Target, the bacterial phage gp6-like head-tail connector protein: MQRIDLARAKLHLRVDGDEEDALIEGWIAAAYLAIEGKIFAKLYEDQAEIPEGAVGLVIDEAIHSAAQLIIGHLYANREAVAPGQAAGIPMGADWLLLPYINTAGGF

Starting minibinder: HSIRYYEFGEGGNIRLAVNEEEKTWVVLWVNIDRMSEKDIEELREVIRWIEEEFPSDTLAVLLVIFEGEVLLYLATVKEIREIVERYIAAR

The predicted pose of the binder on its target:
Amino acid sequence: MQRIDLARAKLHLRVDGDEEDALIEGWIAAAYLAIEGKIFAKLYEDQAEIPEGAVGLVIDEAIHSAAQLIIGHLYANREAVAPGQAAGIPMGADWLLLPYINTAGGF
Amino acid sequence: HSIRYYEFGEGGNIRLAVNEEEKTWVVLWVNIDRMSEKDIEELREVIRWIEEEFPSDTLAVLLVIFEGEVLLYLATVKEIREIVERYIAAR
């Protein structure tokens, strides 16, 4: 599956204007890095893109839905920049990623 | 919009995404659980580069792998060093 692009993210978030485009691009990048960090594997849009010998996963519906949840989480908290507070990845995203956890073996 | 991805440290324990041309955000991913002392020194250099290249109030998304959990911070560039050093000290 293709990565969520800016236009698709804006539809998901119900954002009409262009004022937040750069920030939404950052939230998209953050979502995919968070997923890669959780599952400890690089994400690719199709099998042919995985470099020979690399550990990678092809984006599917579960990963797509997890990315949407994380993007929505970042959007909902976009005005709450409070020092020193951590949030976990949304619980629904954890559920979606559970089958992929430990696919890199016993690291 | 030009997005740049960088990896640093052994096995990519430090990952960075930036909007290089507009400099409107930074995403820093760090695996504290796997860092060597050499990786930690490299992380400090990466943070210094971020502090030099981006305004202090620039949006920063910080992803910390600590004790097997992914911790997400919505912060600014000026806050990155304090947050990261807290986890370095706690490991």
């Amino acid at each position: 599956m293709q990565r969520i692009d800016l236009a698709r993210a804006k539809l998901h978030l119900r954002v009409d204007g262009d004022e937040e485009d750069a920030l939404i691009e950052g939230w998209i990048a953050a979502a995919y890095l968070a997923i890669e960090g959780k599952i400890f594997a690089k994400l690719y849009e199709d099998q042919a893109e995985i470099p020979e010998g690399a550990v990678g996963l092809v984006i599917d519906e579960a990963i797509h839905s997890a990315a949407q949840l994380i993007i929505g989480h970042l959007y909902a908290n976009r005005e709450a920049v409070a020092p020193g507070q951590a949030a976990g990845i949304p619980m629904g995203a954890d559920w979606l990623l559970l089958p992929y956890i430990n696919t890199a073996g016993g690291f | 919009h030009s997005i740049r991805y960088y990896e640093f440290g052994e096995g990519g324990n430090i990952r960075l995404a930036v909007n290089e041309e507009e400099k409107t955000w930074v995403v820093l991913w760090v695996n504290i659980d796997r860092m060597s002392e050499k990786d930690i020194e490299e992380l400090r250099e990466v943070i210094r580069w971020i502090e030099e290249e981006f305004p202090s109030d620039t949006l920063a998304v910080l992803l910390v792998i600590f004790e097997g959990e992914v911790l997400l911070y919505l912060a600014t560039v000026k806050e990155i060093r304090e947050i990261v050093e807290r986890y370095i000290a706690a490991r």

Every structure and outcome here is a computed prediction, not a measurement.

## Mutant 1: R15Y+N19F

Binder Arg15 grazes target Glu36 and Lys42, and binder Asn19 grazes target Ala22 and Glu25. What does R15Y+N19F do?

Prediction: It ranks far worse, with no reliable placement on the target. Losing a positive charge near Glu36 may matter, but the two edits cannot be separated.

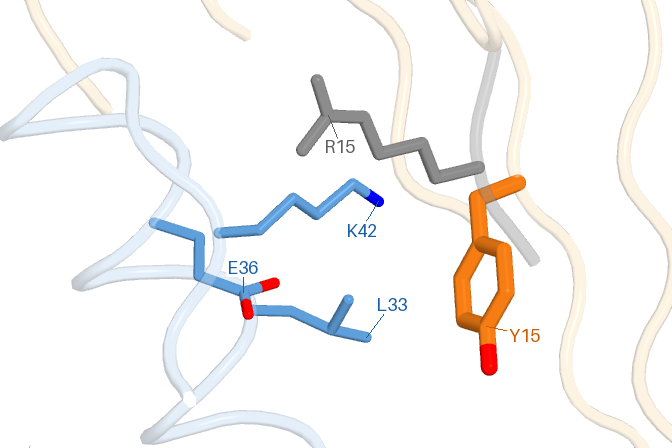
R15Y near target Leu33, Glu36 and Lys42, with the old side chain gray, the new one orange and target residues blue. The close-ups each come from a single predicted structure, whose polar contacts are dashed; a bond that most other predictions lack is treated as absent in the text.

## Mutant 2: L72R

Binder Leu72 rests against target Leu74 and shares a backbone hydrogen bond with target Ala87. How does L72R fare?

Prediction: It underperforms in silico, and its position is uncertain. A charged side chain probably suits this hydrophobic spot poorly.

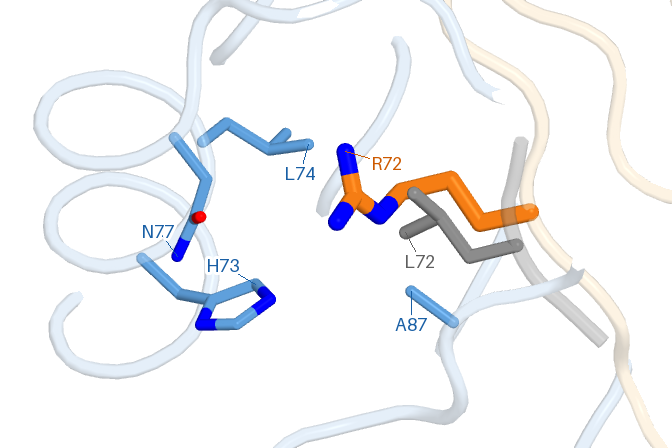
L72R with target His73, Leu74, Asn77 and Ala87.

## Mutant 3: L63K

Binder Leu63, on strand 4, lies against Leu33 and Ala34 of a target helix. What follows from L63K?

Prediction: A large predicted loss, with no dependable complex. Lysine would likely bury a charge against nonpolar side chains.

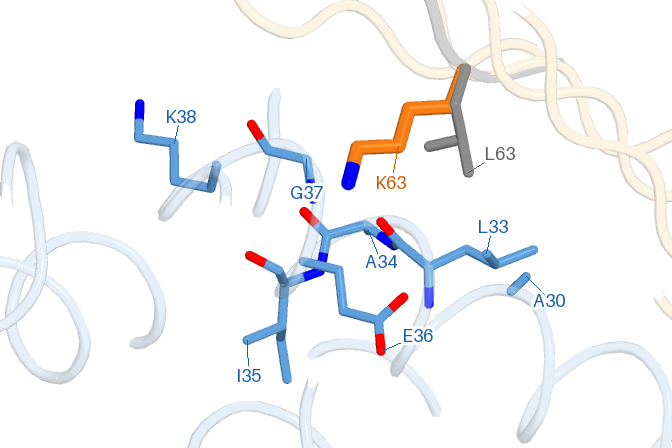
L63K laid onto the earlier design's pose, near target Ala30, Leu33 and Ala34.

## Mutant 4: Y5L

Binder Tyr5, on strand 1, only brushes target Ala29. Does Y5L matter?

Prediction: It ranks about the same. Leucine makes no lasting contact, suggesting a peripheral position.

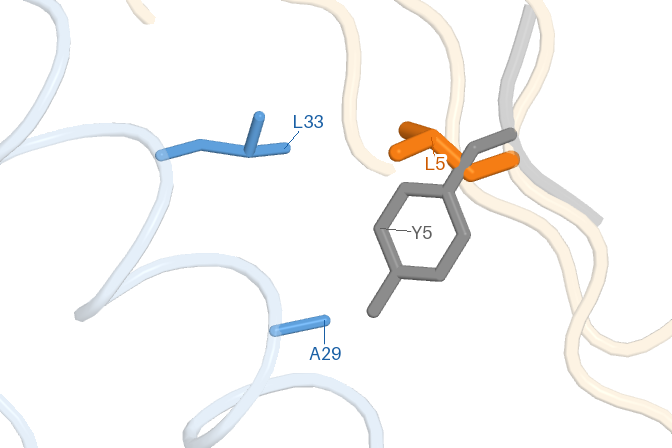
Y5L near target Ala29 and Leu33.

## Mutant 5: E22K+N31D

Binder Glu22 skims target Ala22 from a loop, while binder Asn31 leans on target Phe40. What comes of E22K+N31D?

Prediction: The ranking holds level. Neither new residue keeps a steady contact, while binder Leu59, Val61 and Leu74 now meet target Trp27. The old contacts may be dispensable, or the new ones may compensate.

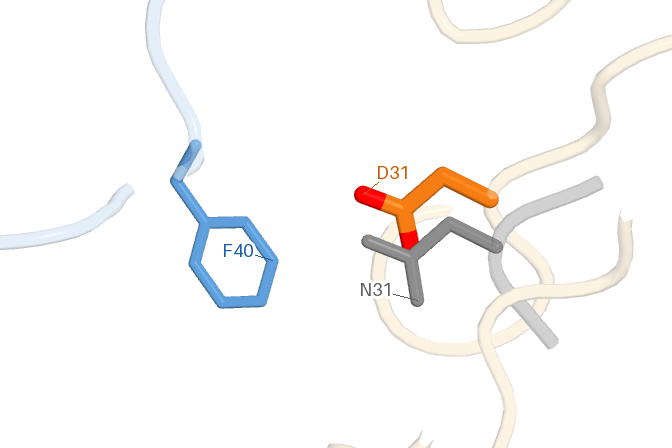
N31D beside target Phe40.

## Mutant 6: I3M+L63Y

Binder Ile3 just reaches target Glu25, and binder Leu63 covers target Leu33 and Ala34. Where does I3M+L63Y rank?

Prediction: It ranks worse and has no trustworthy placement. Tyrosine may be too bulky against the helix, though I3M could contribute.

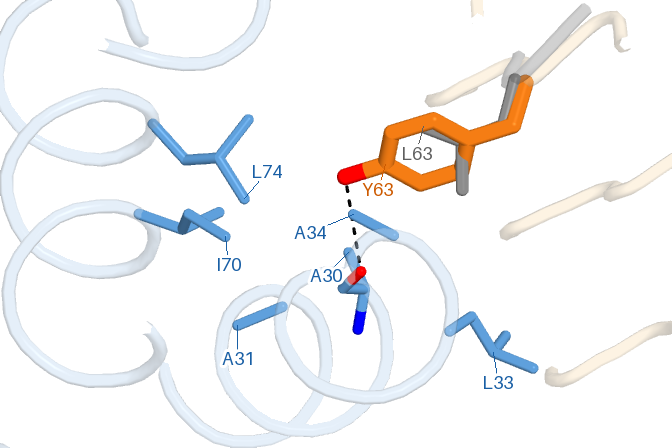
L63Y among target Ala30, Leu33, Ala34, Ile70 and Leu74.

## Mutant 7: I65V

Binder Ile65, on strand 4, lightly touches target Gly37. What happens when I65V trims one carbon?

Prediction: Essentially no change. Valine has no consistent contact, so that light touch probably adds little.

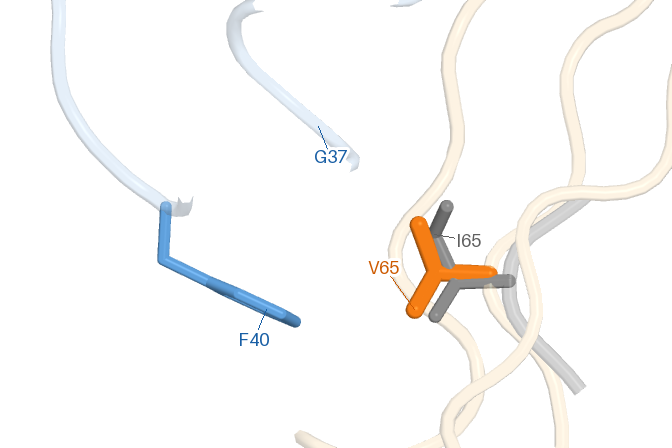
I65V near target Gly37 and Phe40.

## Mutant 8: E7W

Binder Glu7, on strand 1, forms a salt bridge with target Lys42. What is the effect of E7W?

Prediction: The mutant is expected to be a weaker binder, and its docking is uncertain. Tryptophan cannot supply the negative charge, a likely reason.

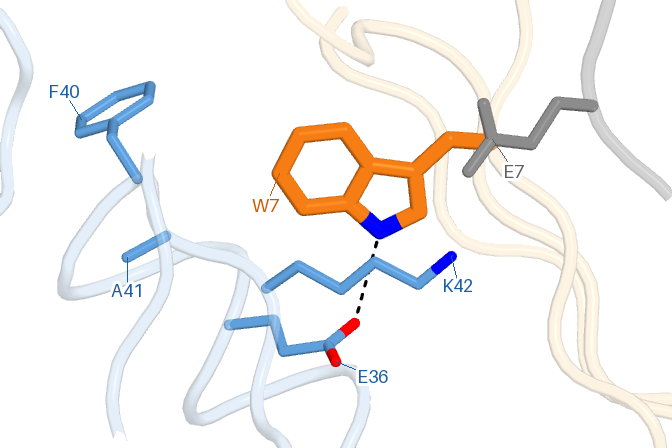
E7W with target Glu36, Phe40 and Lys42.

## Mutant 9: L59P

Binder Leu59, on strand 4, sits against target Leu23. How does L59P compare?

Prediction: A large predicted gain, and this mutant replaces the start as the running best. Proline keeps the Leu23 contact, while binder Val27 adds target Gly26 and binder Leu63 adds target Ala30. Proline often disrupts strands, but here its constrained backbone may seat the sheet more snugly.

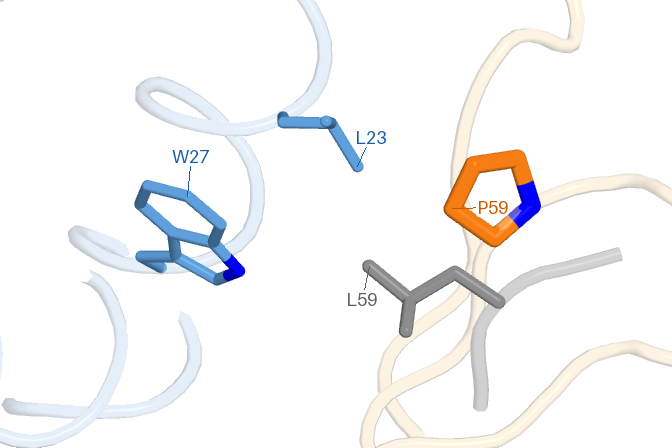
L59P beside target Leu23 and Trp27.

## Mutant 10: Y5F

In the running best, Tyr5 still grazes target Ala29. Does removing its hydroxyl with Y5F make a difference?

Prediction: The two rank about equally. Phenylalanine brushes Ala29 too, so the hydroxyl appears unimportant.

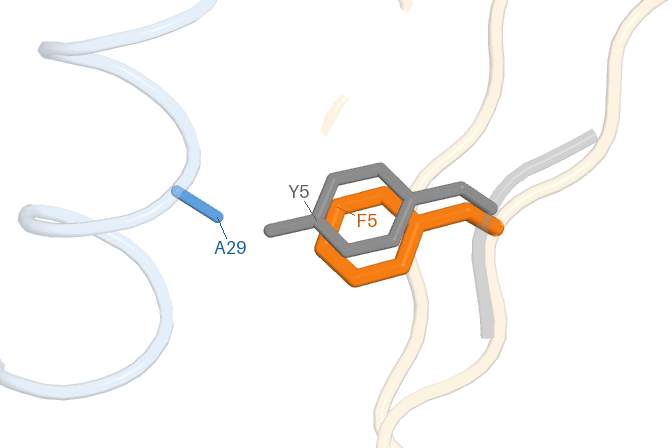
Y5F near target Ala29.

## Mutant 11: W25H+V61M

Binder Trp25 spreads across target Ala22, Glu25, Gly26 and Ala29, and binder Val61 meets target Ala30. What does W25H+V61M bring?

Prediction: It is predicted to bind far worse, with no convincing arrangement. Histidine offers less nonpolar surface and methionine needs more room; either or both could be responsible.

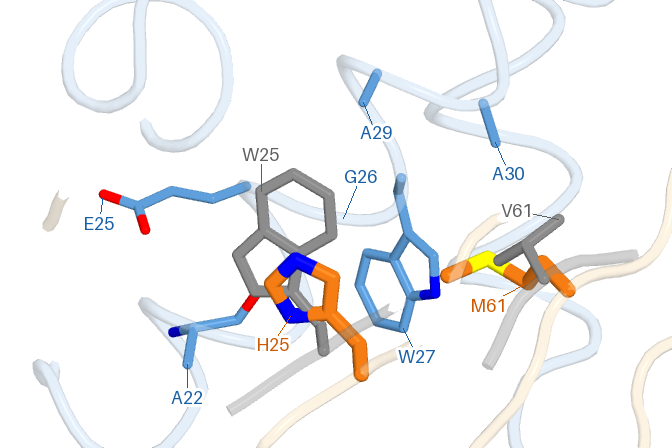
W25H+V61M with target Ala22, Glu25, Gly26, Ala29 and Ala30.

## Mutant 12: Y73S

Binder Tyr73, on strand 5, lies along target loop residues Gly84, Gln85 and Ala86. How does Y73S turn out?

Prediction: It outperforms in silico and becomes the running best. Serine only skims the loop, but binder His1 gains a hydrogen bond to target Glu25, binder Val70 reaches target Ala34, and binder Leu72 trades target Leu74 for Ile89. Removing the ring may let the strand settle differently.

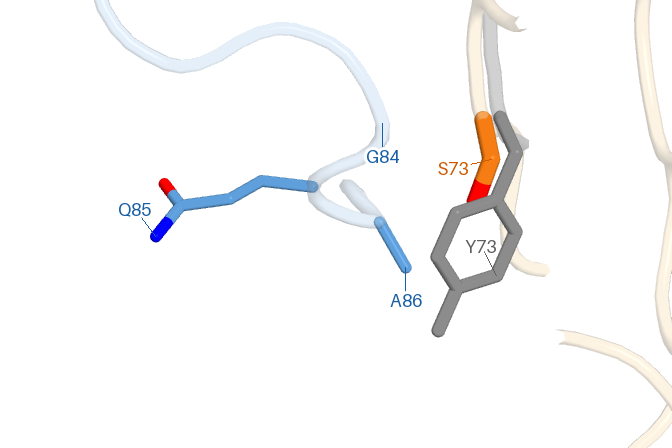
Y73S beside target Gly84, Gln85 and Ala86.

## Mutant 13: V61F

Binder Val61, on strand 4, contacts target Ala30. What happens with the aromatic edit V61F?

Prediction: It ranks far worse. The ring touches target Gly26, Trp27 and Ala30, and binder Leu72 shifts from target Ile89 back to Leu74. Despite reaching more residues, the extra bulk probably disturbs the close fit of sheet and helix.

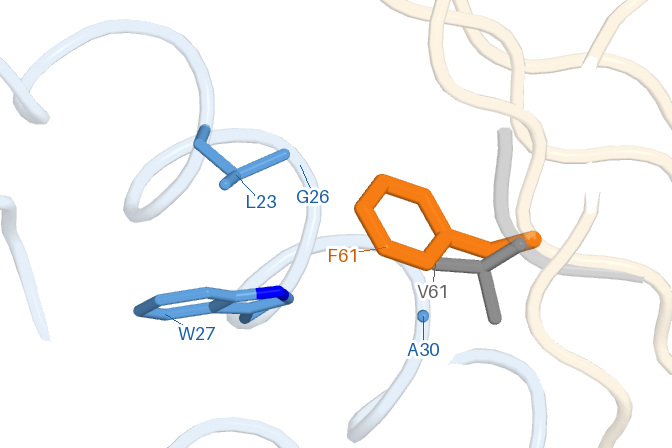
V61F among target Leu23, Gly26, Trp27 and Ala30.

## Mutant 14: W25F

Binder Trp25, on strand 3, covers target Ala22, Glu25, Gly26 and Ala29. Where does W25F land?

Prediction: About level with the running best. Phenylalanine retains Glu25 and Gly26, and binder Leu72 regains target Leu74. A smaller nonpolar ring seems sufficient.

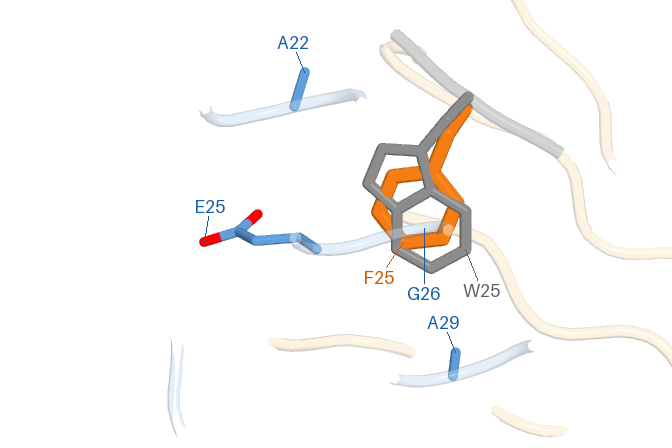
W25F with target Ala22, Glu25, Gly26 and Ala29.

## Mutant 15: V70Q

Binder Val70, on strand 5, nestles among target Ala34, Gly37, Lys38 and Ile89. What does V70Q do?

Prediction: The predicted loss is large, and no reliable complex emerges. Glutamine is probably too long and polar for this niche.

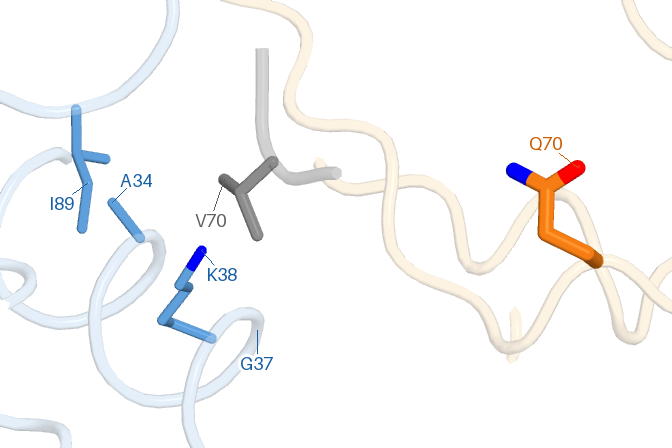
V70Q laid onto the earlier design's pose, with target Ala34, Gly37, Lys38 and Ile89.

## Mutant 16: R34L

Binder Arg34, in a loop, rests on target Phe40. How does R34L fare?

Prediction: It is expected to be a far weaker binder, with its placement unresolved. Arginine can make a cation–π interaction with an aromatic ring and leucine cannot, though this lone contact hardly explains so large an effect.

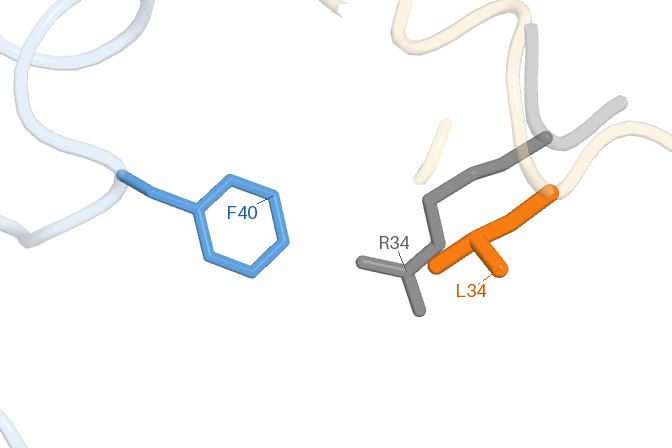
R34L laid onto the earlier design's pose, beside target Phe40.

## Mutant 17: V27S+L74S

Binder Val27 touches target Gly26, Ala30 and Leu33. Binder Leu74 meets target Leu74 and Asn77, with a backbone hydrogen bond to target Gly84. What comes of V27S+L74S?

Prediction: It is predicted to bind worse. Ser27 hydrogen-bonds to the Gly26 backbone and keeps Ala30, while Ser74 only grazes target Leu74, Asn77 and Arg78. Binder Leu72 regains target Leu74, but binder His1 and Val70 lose target Glu25 and Gly37, respectively. Reduced packing at either edited site could be the cause.

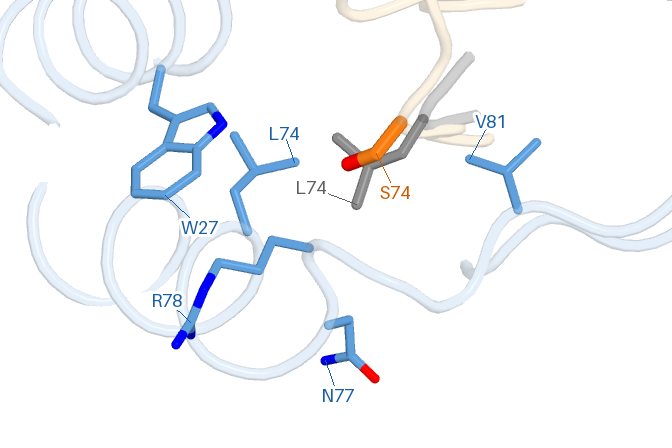
L74S near target Trp27, Leu74, Asn77 and Arg78.

## Mutant 18: L63I+L74N

Binder Leu63 lies on target Ala30, Leu33 and Ala34, and binder Leu74 contacts target Leu74, Asn77 and Gly84. How does L63I+L74N compare?

Prediction: It ranks better and becomes the running best. Ile63 keeps the same three partners. Asn74 hydrogen-bonds to target Trp27 and to the backbones of target Leu74 and Asn77, and binder Leu72 again meets target Leu74. The amide, both donor and acceptor, plausibly helps, but neither edit is tested alone.

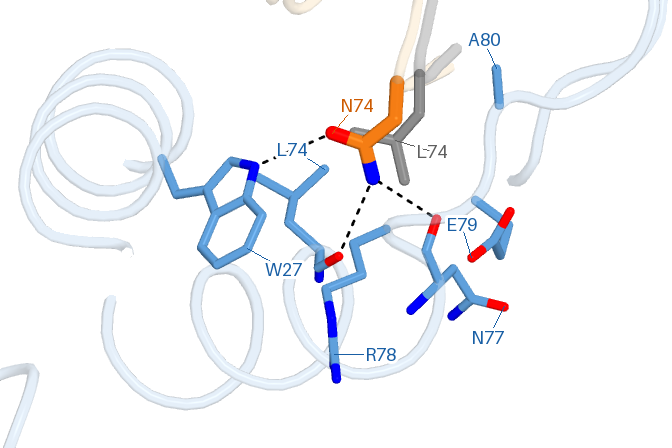
L74N near target Trp27, Leu74, Asn77 and Arg78.

## What the predictions favor

The best design overall carries L59P+L63I+Y73S+L74N and is predicted to bind far better than the start, in a confidently modelled complex.

Final sequence: HSIRYYEFGEGGNIRLAVNEEEKTWVVLWVNIDRMSEKDIEELREVIRWIEEEFPSDTPAVLIVIFEGEVLLSNATVKEIREIVERYIAAR

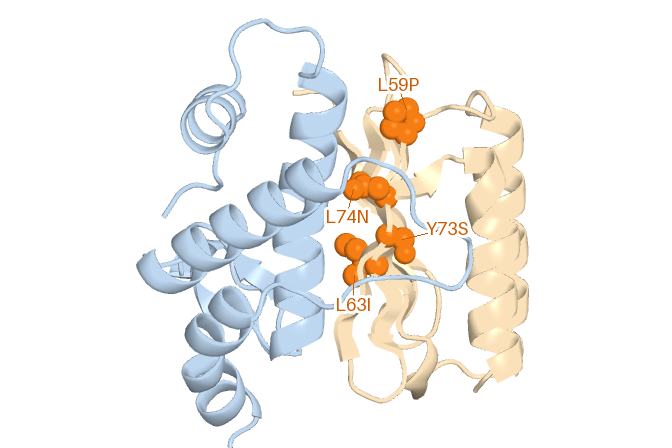
The final complex, with the target pale blue, the binder pale orange and side chains that differ from the start as orange spheres.

The predictions favor a sheet fitted closely against the target helix spanning Ala22 to Lys38. Its alanines and glycines leave little room, which appears to suit compact hydrophobic residues at binder positions 27, 61, 63 and 70, with proline at 59. Binder position 25 accepts tryptophan or phenylalanine, and binder Trp29, never varied, covers target Leu33 and Gly37.

On binder strand 5, they favor leucine at 72, serine over tyrosine at 73, and asparagine at 74, at least alongside Ile63. They also favor keeping binder Glu7 and probably Arg15, which form salt bridges with target Lys42 and Glu36 in the final model, and binder Arg34, whose role is unclear. Binder position 5 is tolerant, and 65 accepts valine.

The binder changes to avoid, on these predictions, are a positive charge at 63 or 72, a long polar side chain at 70, and a bulky ring at 61 or, less certainly, at 63.